Interviewer: The target is a tail assembly chaperone: MLVKINGKKLHLTTFEVETTVKNVRACLKAQKVFAKLSIAINKVKDDDDQSILDVLTAQENLLDEEEKFLKKILHLSDAQVDKIEDSAPEDVSEFVTDLIGKILQVDDSKSDND

The starting nanobody, numbered sequentially, is: EVQLVESGGGLVQPGGSLRLSCAASGFKFNIYATIGWVRRAPGKGEELVARINLGFGITSYADSVKGRFTISADISKNTAYLQMNSLRVEDTAVYYCAKWHPYNVLSISGADYWGQGTLVTVSS

Backbone model:
């Protein structure tokens, strides 16, 4: 099965991505990186320099792992990776999250019954 | 258009309870988002009351509200909640819902989106 994602916000093209085991595994790895940041945020204290450093370290790791994820799953050239490097970090994270959602969540047809 | 709309504020006696809601429109809550409540009491600055990371349900609370307040979210309804129990006079404030992305979470005032606030008054 193929999903489409529009990369215009990152100055990229529209991509088609297969929902293979390989790509699902990459999505799960990326989700774990978000989880590690979330754990660090939960522990942060204003007067604890180490806890602040842990959040910054987790944020840097998130940037690195999101770029690796996109390069791998979209088969990006070095020039396309440069476009990601020039993009706002929140736009990259939103794009990654949207792509993961499309690959892992392919059925939104269920309705709520109140 | 992106909006966060709070509801559920009001007047309550000390020891009482209120439940605040924050409904989002113009974007969907996802596992990436952090949603929270910030309050501003008369004559005081902003205080981060509670936050929840939606992907893993990881929560944090100000020391002043631990054990009394509970933050939760229903992603399918695009809504976050703050259950406030055992309310005290010092909980009187305007309560704002806010949303952070992963890279601005250390800046309370730097949230991406803010609601207009709902007033909670705790008075006997």
């Amino acid at each position: 099965m193929l999903v489409k994602i529009n990369g215009k916000k990152l100055h990229l093209t529209t991509f088609e991505v297969e929902t293979t085991v390989k790509n699902v595994r990459a999505c799960l790895k990326a989700q774990k990186v978000f989880a590690k940041l979330s754990i660090a945020i939960n522990k942060v204290k204003d007067d604890d320099d180490q806890s602040i450093l842990d959040v910054l370290t987790a944020q840097e790791n998130l940037l690195d792992e999101e770029e690796k994820f996109l390069k791998k799953i979209l088969h990006l050239s070095d020039a396309q990776v440069d476009k990601i490097e020039d993009s706002a970090p929140e736009d990259v994270s939103e794009f990654v999250t949207d792509l993961i959602g499309k690959i892992l969540q392919v059925d939104d047809s269920k309705s709520d019954n109140d | 258009e992106v909006q966060l709309v709070e509801s559920g504020g009001g007047l309550v006696q000390p020891g009482g309870s209120l439940r605040l809601s924050c409904a989002a429109s113009g974007f969907k809550f996802n596992i990436y988002a952090t949603i929270g409540w910030v309050r501003r009491a008369p004559g005081k600055g902003e205080e981060l009351v509670a936050r929840i990371n939606l992907g893993f349900g990881i929560t944090s609370y100000a020391d002043s509200v631990k054990g009394r307040f509970t933050i939760s979210a229903d992603i399918s309804k695009n809504t976050a909640y703050l259950q406030m129990n055992s309310l005290r006079v010092e909980d009187t404030a305007v309560y704002y819902c806010a949303k952070w992305h992963p890279y601005n979470v250390l800046s309370i005032s730097g949230a991406d989106y803010w609601g207009q606030g709902t007033l909670v008054t705790v008075s006997s």

Designer: Every structure and binding effect discussed here is computed, not measured.

Interviewer: In the binder's CDR3 loop, L106 rests against target V44, V55 and L56. Does L106I strengthen binding?

Designer: No, predicted binding gets far weaker, with no reliable pose. This hydrophobic patch may need leucine's shape, since isoleucine branches closer to the backbone.

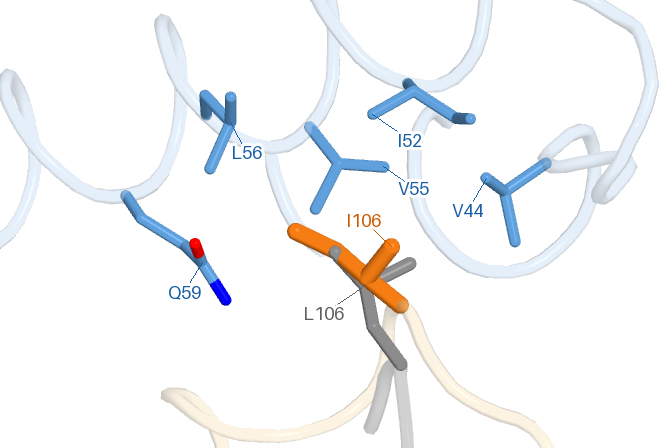
L106I near target V44, V55 and L56, with the old side chain gray, the new one orange and target residues blue. Dashes in these pictures mark polar contacts in a single prediction; the text follows the consensus of the predictions, so the two can differ.

Interviewer: F56, in CDR2, touches target A35. If the binder carried F56I, would binding get stronger?

Designer: No, it is predicted to weaken, and the binder's placement becomes uncertain. A broad ring probably covers this helix better.

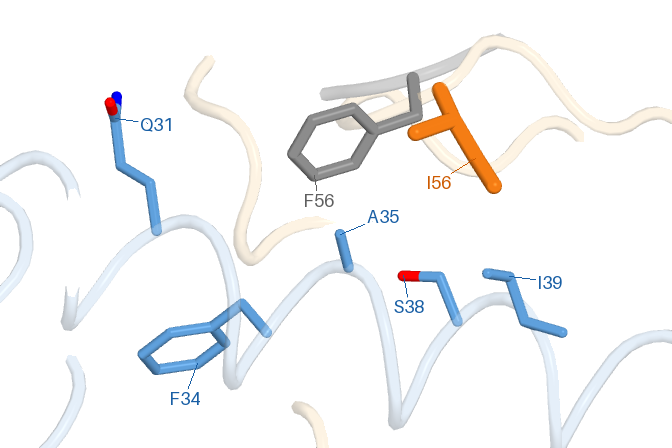
F56I near target A35, S38 and I39.

Interviewer: Binder R51, also in CDR2, grazes target I41. What happens with R51Y?

Designer: Predicted binding drops sharply, with no dependable pose. So faint a contact doesn't explain the loss.

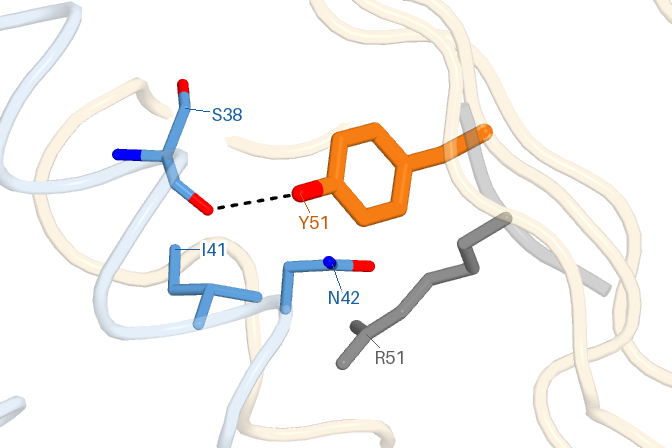
R51Y near target S38, I41 and N42.

Interviewer: In CDR1, Y32 lies against target F34 and T97. Does Y32G strengthen the binder's hold?

Designer: Yes, greatly, in the prediction, making this the current lead. Glycine only brushes those residues, but binder I31 gains target T97, and binder F56 reaches target Q31. Removing the ring may let its neighbours settle closer.

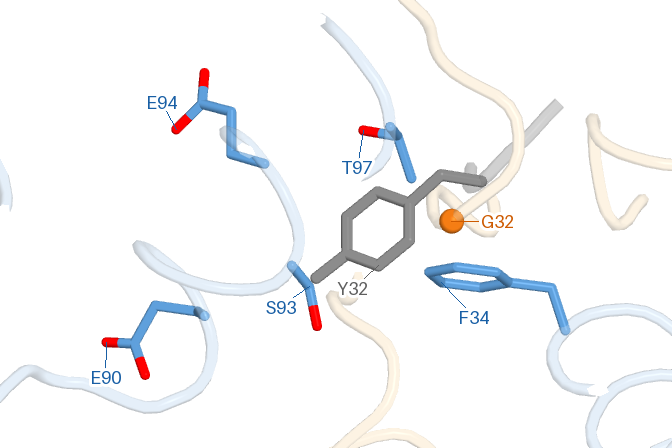
Y32G near target F34 and T97.

Interviewer: V105, in CDR3, meets target I41. If the binder carried V105W, would it bind more tightly?

Designer: No, modelled binding is far weaker, and no clear pose emerges. Tryptophan may not fit where compact valine does.

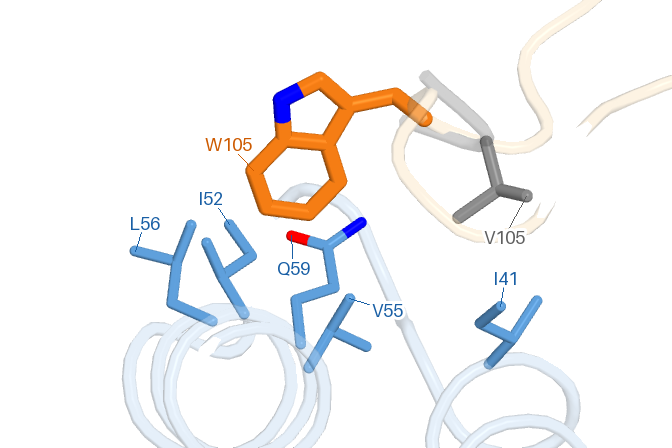
V105W near target I41, V55 and Q59.

Interviewer: In CDR2, I58 touches target S38 and N42, while T59 skims that same N42. What happens with I58L and T59S together?

Designer: Predicted binding improves, and both join the current lead. Binder L58 contacts target I39 and N42, and the S59 backbone hydrogen-bonds to the latter, though binder F56 loses target Q31. The new bond may help, but neither substitution can be credited alone.

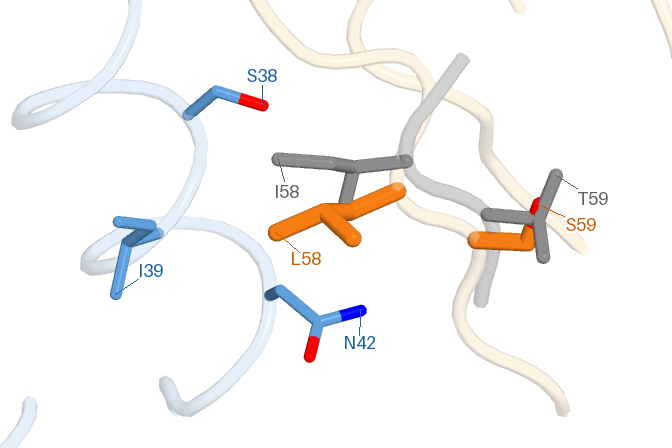
I58L and T59S near target S38, I39 and N42.

Interviewer: Y103, in CDR3, sits among target Q59, L62, L63 and P89 and hydrogen-bonds to E66. Does Y103F strengthen binding?

Designer: No, predicted binding stays roughly where it was, so tyrosine remains. Phenylalanine keeps the packing without the bond, suggesting that the ring matters more than the hydroxyl.

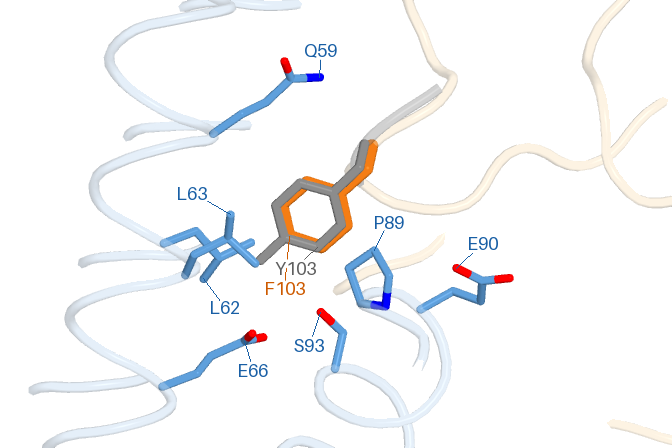
Y103F near target L62, L63, E66 and P89.

Interviewer: F27, in CDR1, has no consistent target contact. If the binder carried F27R, would binding get stronger?

Designer: No, it is expected to weaken. Arginine lands near target K9, where the positive charges may repel, and binder I31 loses target F34.

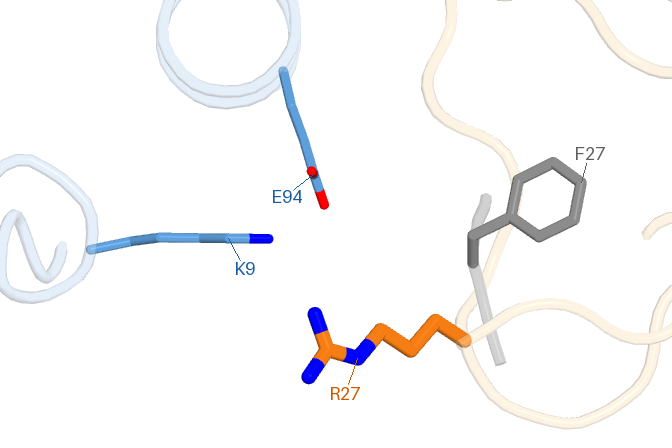
F27R near target K9 and E94.

Interviewer: Binder G32 brushes target F34 and T97, while N53, in CDR2, touches and hydrogen-bonds to target S38. What happens with G32Y plus N53Q?

Designer: Computed binding gets weaker. Tyrosine contacts target F34 and S93 and bonds to E66, while glutamine keeps the S38 interactions and adds F34. However, binder I31 loses target Q31 and F34, and binder P102 loses target S93. Added bulk may displace useful neighbours, though the two effects can't be separated.

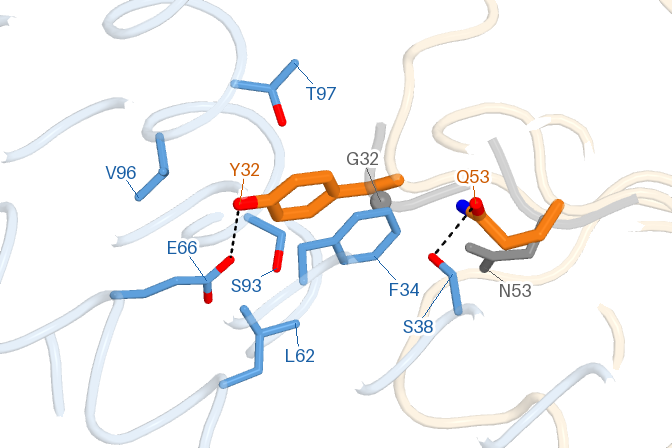
G32Y and N53Q near target F34, S38, E66 and S93.

Interviewer: Binder I31, in CDR1, nestles against target Q31, F34 and T97. Does I31G tighten the hold?

Designer: No, predicted binding is much weaker, with no trustworthy pose. Glycine removes a hydrophobic side chain that probably anchors this loop.

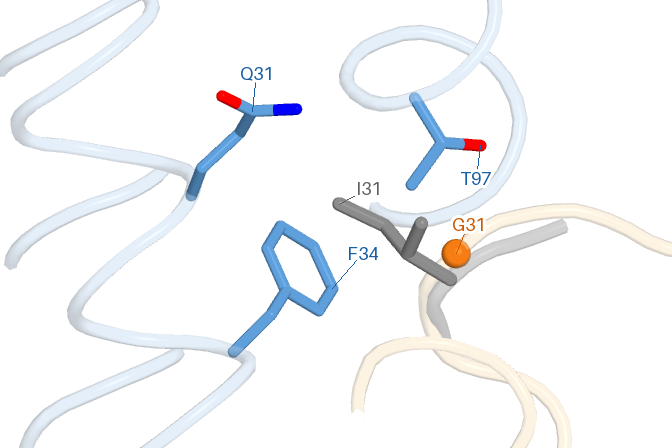
I31G laid onto the earlier design's pose, near target Q31, F34 and T97.

Interviewer: Back to binder V105, against target I41. Would binding get stronger with V105F?

Designer: No, it is predicted to weaken greatly, leaving the pose unresolved. As with tryptophan, an aromatic ring seems a poor fit.

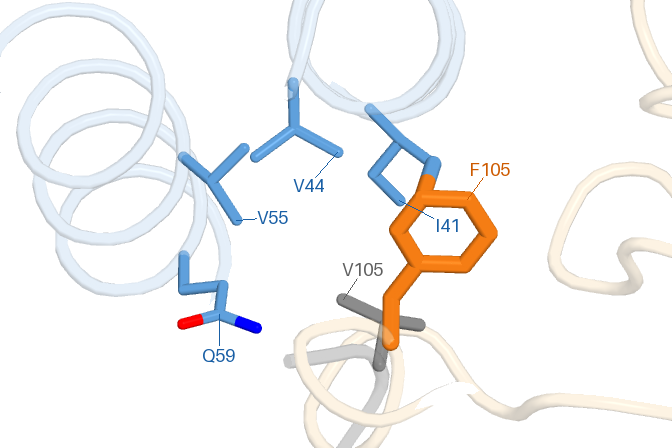
V105F near target I41, V44 and V55.

Interviewer: Binder Y103 contacts target Q59, L62, L63, P89 and E66. What happens if we go with Y103L?

Designer: Modelled binding falls steeply. Leucine retains target Q59, L63 and P89 but loses L62 and the E66 bond. Since phenylalanine manages without that bond, the missing ring is the likelier cause.

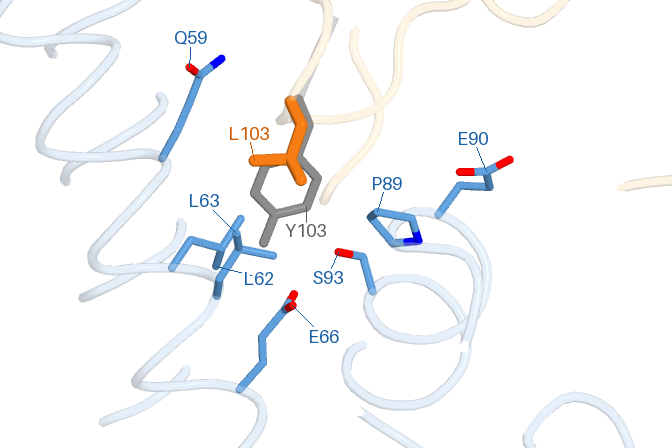
Y103L near target Q59, L62, L63 and E66.

Interviewer: In CDR3, P102 touches target L62 and S93, and its backbone bonds to target Q59. Does P102W strengthen binding?

Designer: No, predicted binding gets far weaker. Tryptophan keeps the backbone bond, adds target L37, L63 and P89, and bonds to S93. But binder Y103 loses target Q59 and L62, and binder D112 approaches target E90, both negative. The large ring apparently gains contacts at its neighbour's expense.

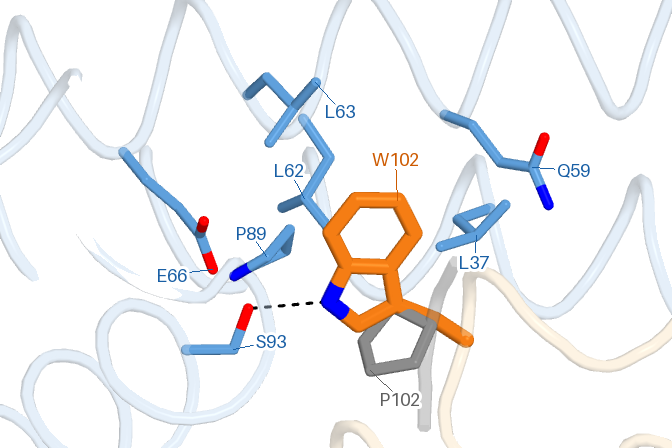
P102W near target L37, Q59, L62 and S93.

Interviewer: If the binder carried V105P, replacing the valine against target I41, would binding get stronger?

Designer: No, the prediction is far weaker, without a settled pose. Proline is compact, but its shape and restricted backbone may not suit this loop.

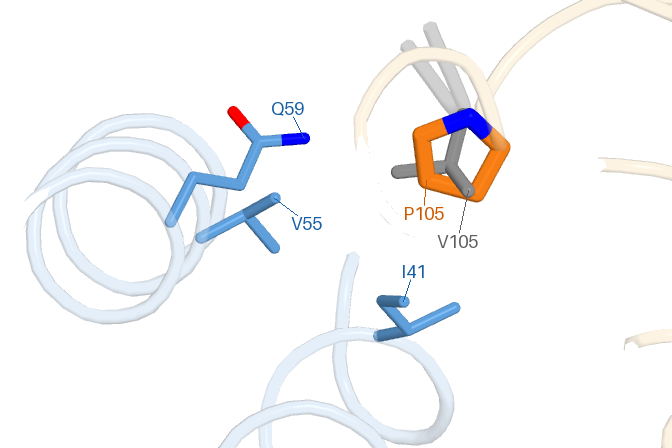
V105P near target I41, V55 and Q59.

Interviewer: And what happens with V105M at that same contact with target I41?

Designer: Computed binding gets much weaker. Methionine still touches I41, while binder L58 trades target N42 for S38 and binder Y103 gains a bond to target S93. Those changes hardly explain the drop, but together the substitutions here suggest a need for valine's short, branched shape.

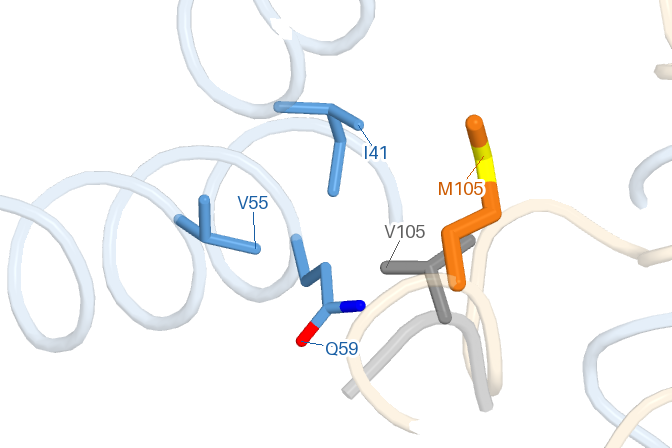
V105M near target I41, V55 and Q59.

Interviewer: Binder L58 leans on target I39 and N42. Does L58N strengthen the hold?

Designer: Yes, it strengthens predicted binding and enters the current lead. Asparagine touches target S38 and N42 and hydrogen-bonds to the S38 backbone. Binder N53 exchanges its bond to the S38 side chain for bonds to that backbone and N42. This polar patch seems to favor a network of amides.

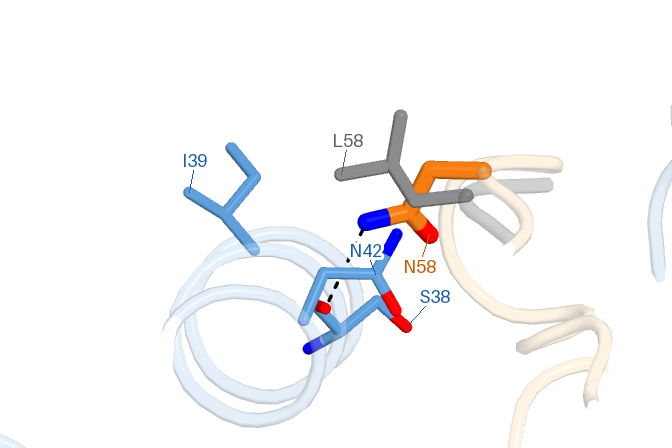
L58N near target S38, I39 and N42.

Interviewer: Binder G32 only grazes target F34 and T97. Would binding get stronger with G32S?

Designer: No, it is predicted to weaken instead. Serine presses against target F34, S93 and T97, but binder I31 loses target Q31, and binder F56 loses a backbone bond to target S38. Even a small side chain here may unseat other contacts.

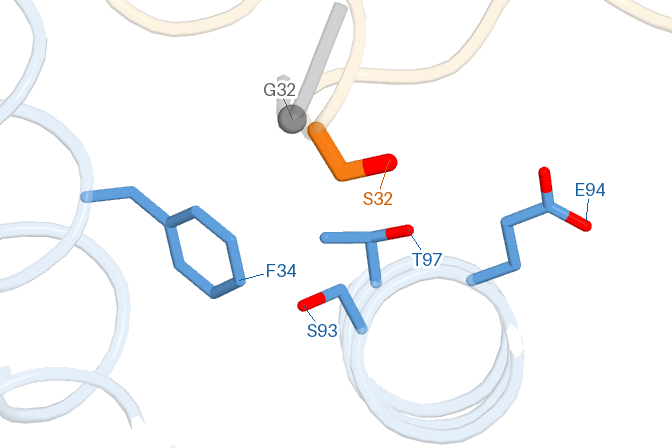
G32S near target F34, S93 and T97.

Interviewer: Binder S59 bonds through its backbone to target N42. What happens with S59R?

Designer: Predicted binding gets far weaker. Arginine merely skims N42, binder N53 loses target I41 and its bond to the S38 backbone, and binder N30 loses a bond to target E94. The long side chain may disturb how CDR2 sits.

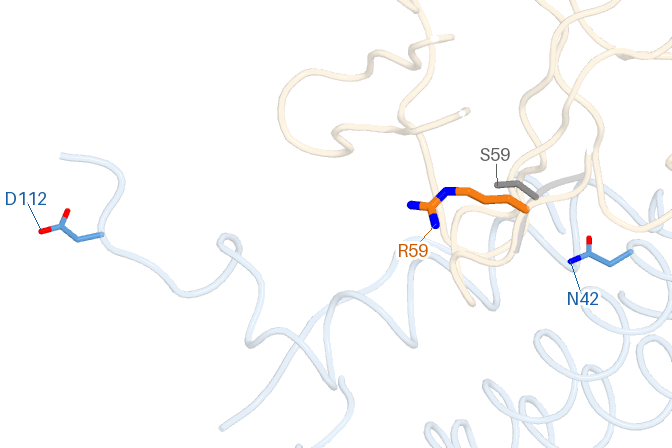
S59R near target N42 and D112.

Interviewer: In CDR1, F29 has no stable target contact, while N30 bonds to target E94 and touches T97. Do F29Y and N30H together strengthen binding?

Designer: No, modelled binding gets weaker. Tyrosine makes no lasting contact either, and histidine keeps T97 without the E94 bond. The pose shifts, and despite some new contacts, binder N53 loses its bonds to target S38 and N42. The lost bonds may be responsible, but neither substitution is tested alone.

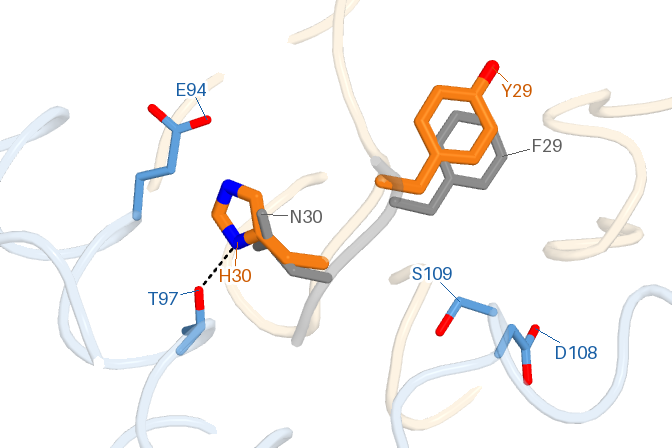
F29Y and N30H near target E94 and T97.

Interviewer: Which design ranks highest overall?

Designer: The one carrying Y32G, I58N and T59S, predicted to bind far better than the start: EVQLVESGGGLVQPGGSLRLSCAASGFKFNIGATIGWVRRAPGKGEELVARINLGFGNSSYADSVKGRFTISADISKNTAYLQMNSLRVEDTAVYYCAKWHPYNVLSISGADYWGQGTLVTVSS

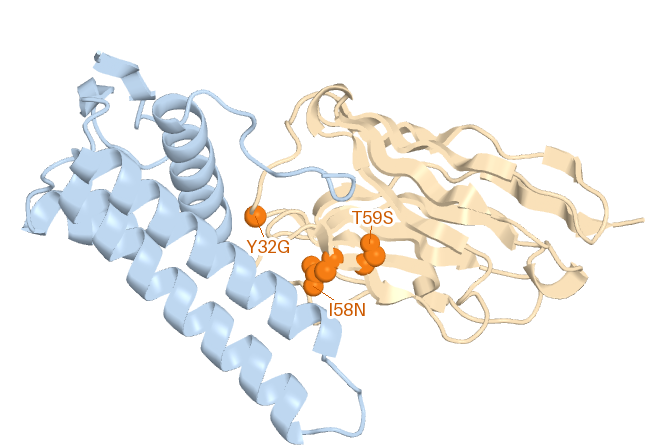
The final complex, with the target pale blue, the binder pale orange and side chains that differ from the start as orange spheres.

Interviewer: What does this target want from a binder?

Designer: The predictions favor closely fitted hydrophobic side chains on its largely helical surface. In CDR3, that means P102 and an aromatic ring at 103 around target L62, V105 against target I41, and L106 against target V44, V55 and L56.

In CDR1, they favor I31 against target F34 and T97, glycine at 32 to leave room, and probably N30 bonding to target E94. In CDR2, they favor keeping R51 and the F56 ring, with small polar residues at 53, 58 and 59 bonding around target S38 and N42.

They argue against bulk at binder positions 32 and 102, reshaping 105 or 106, and arginine at 27 or 59. A side chain's extra contacts seem worth little here when its neighbours lose theirs.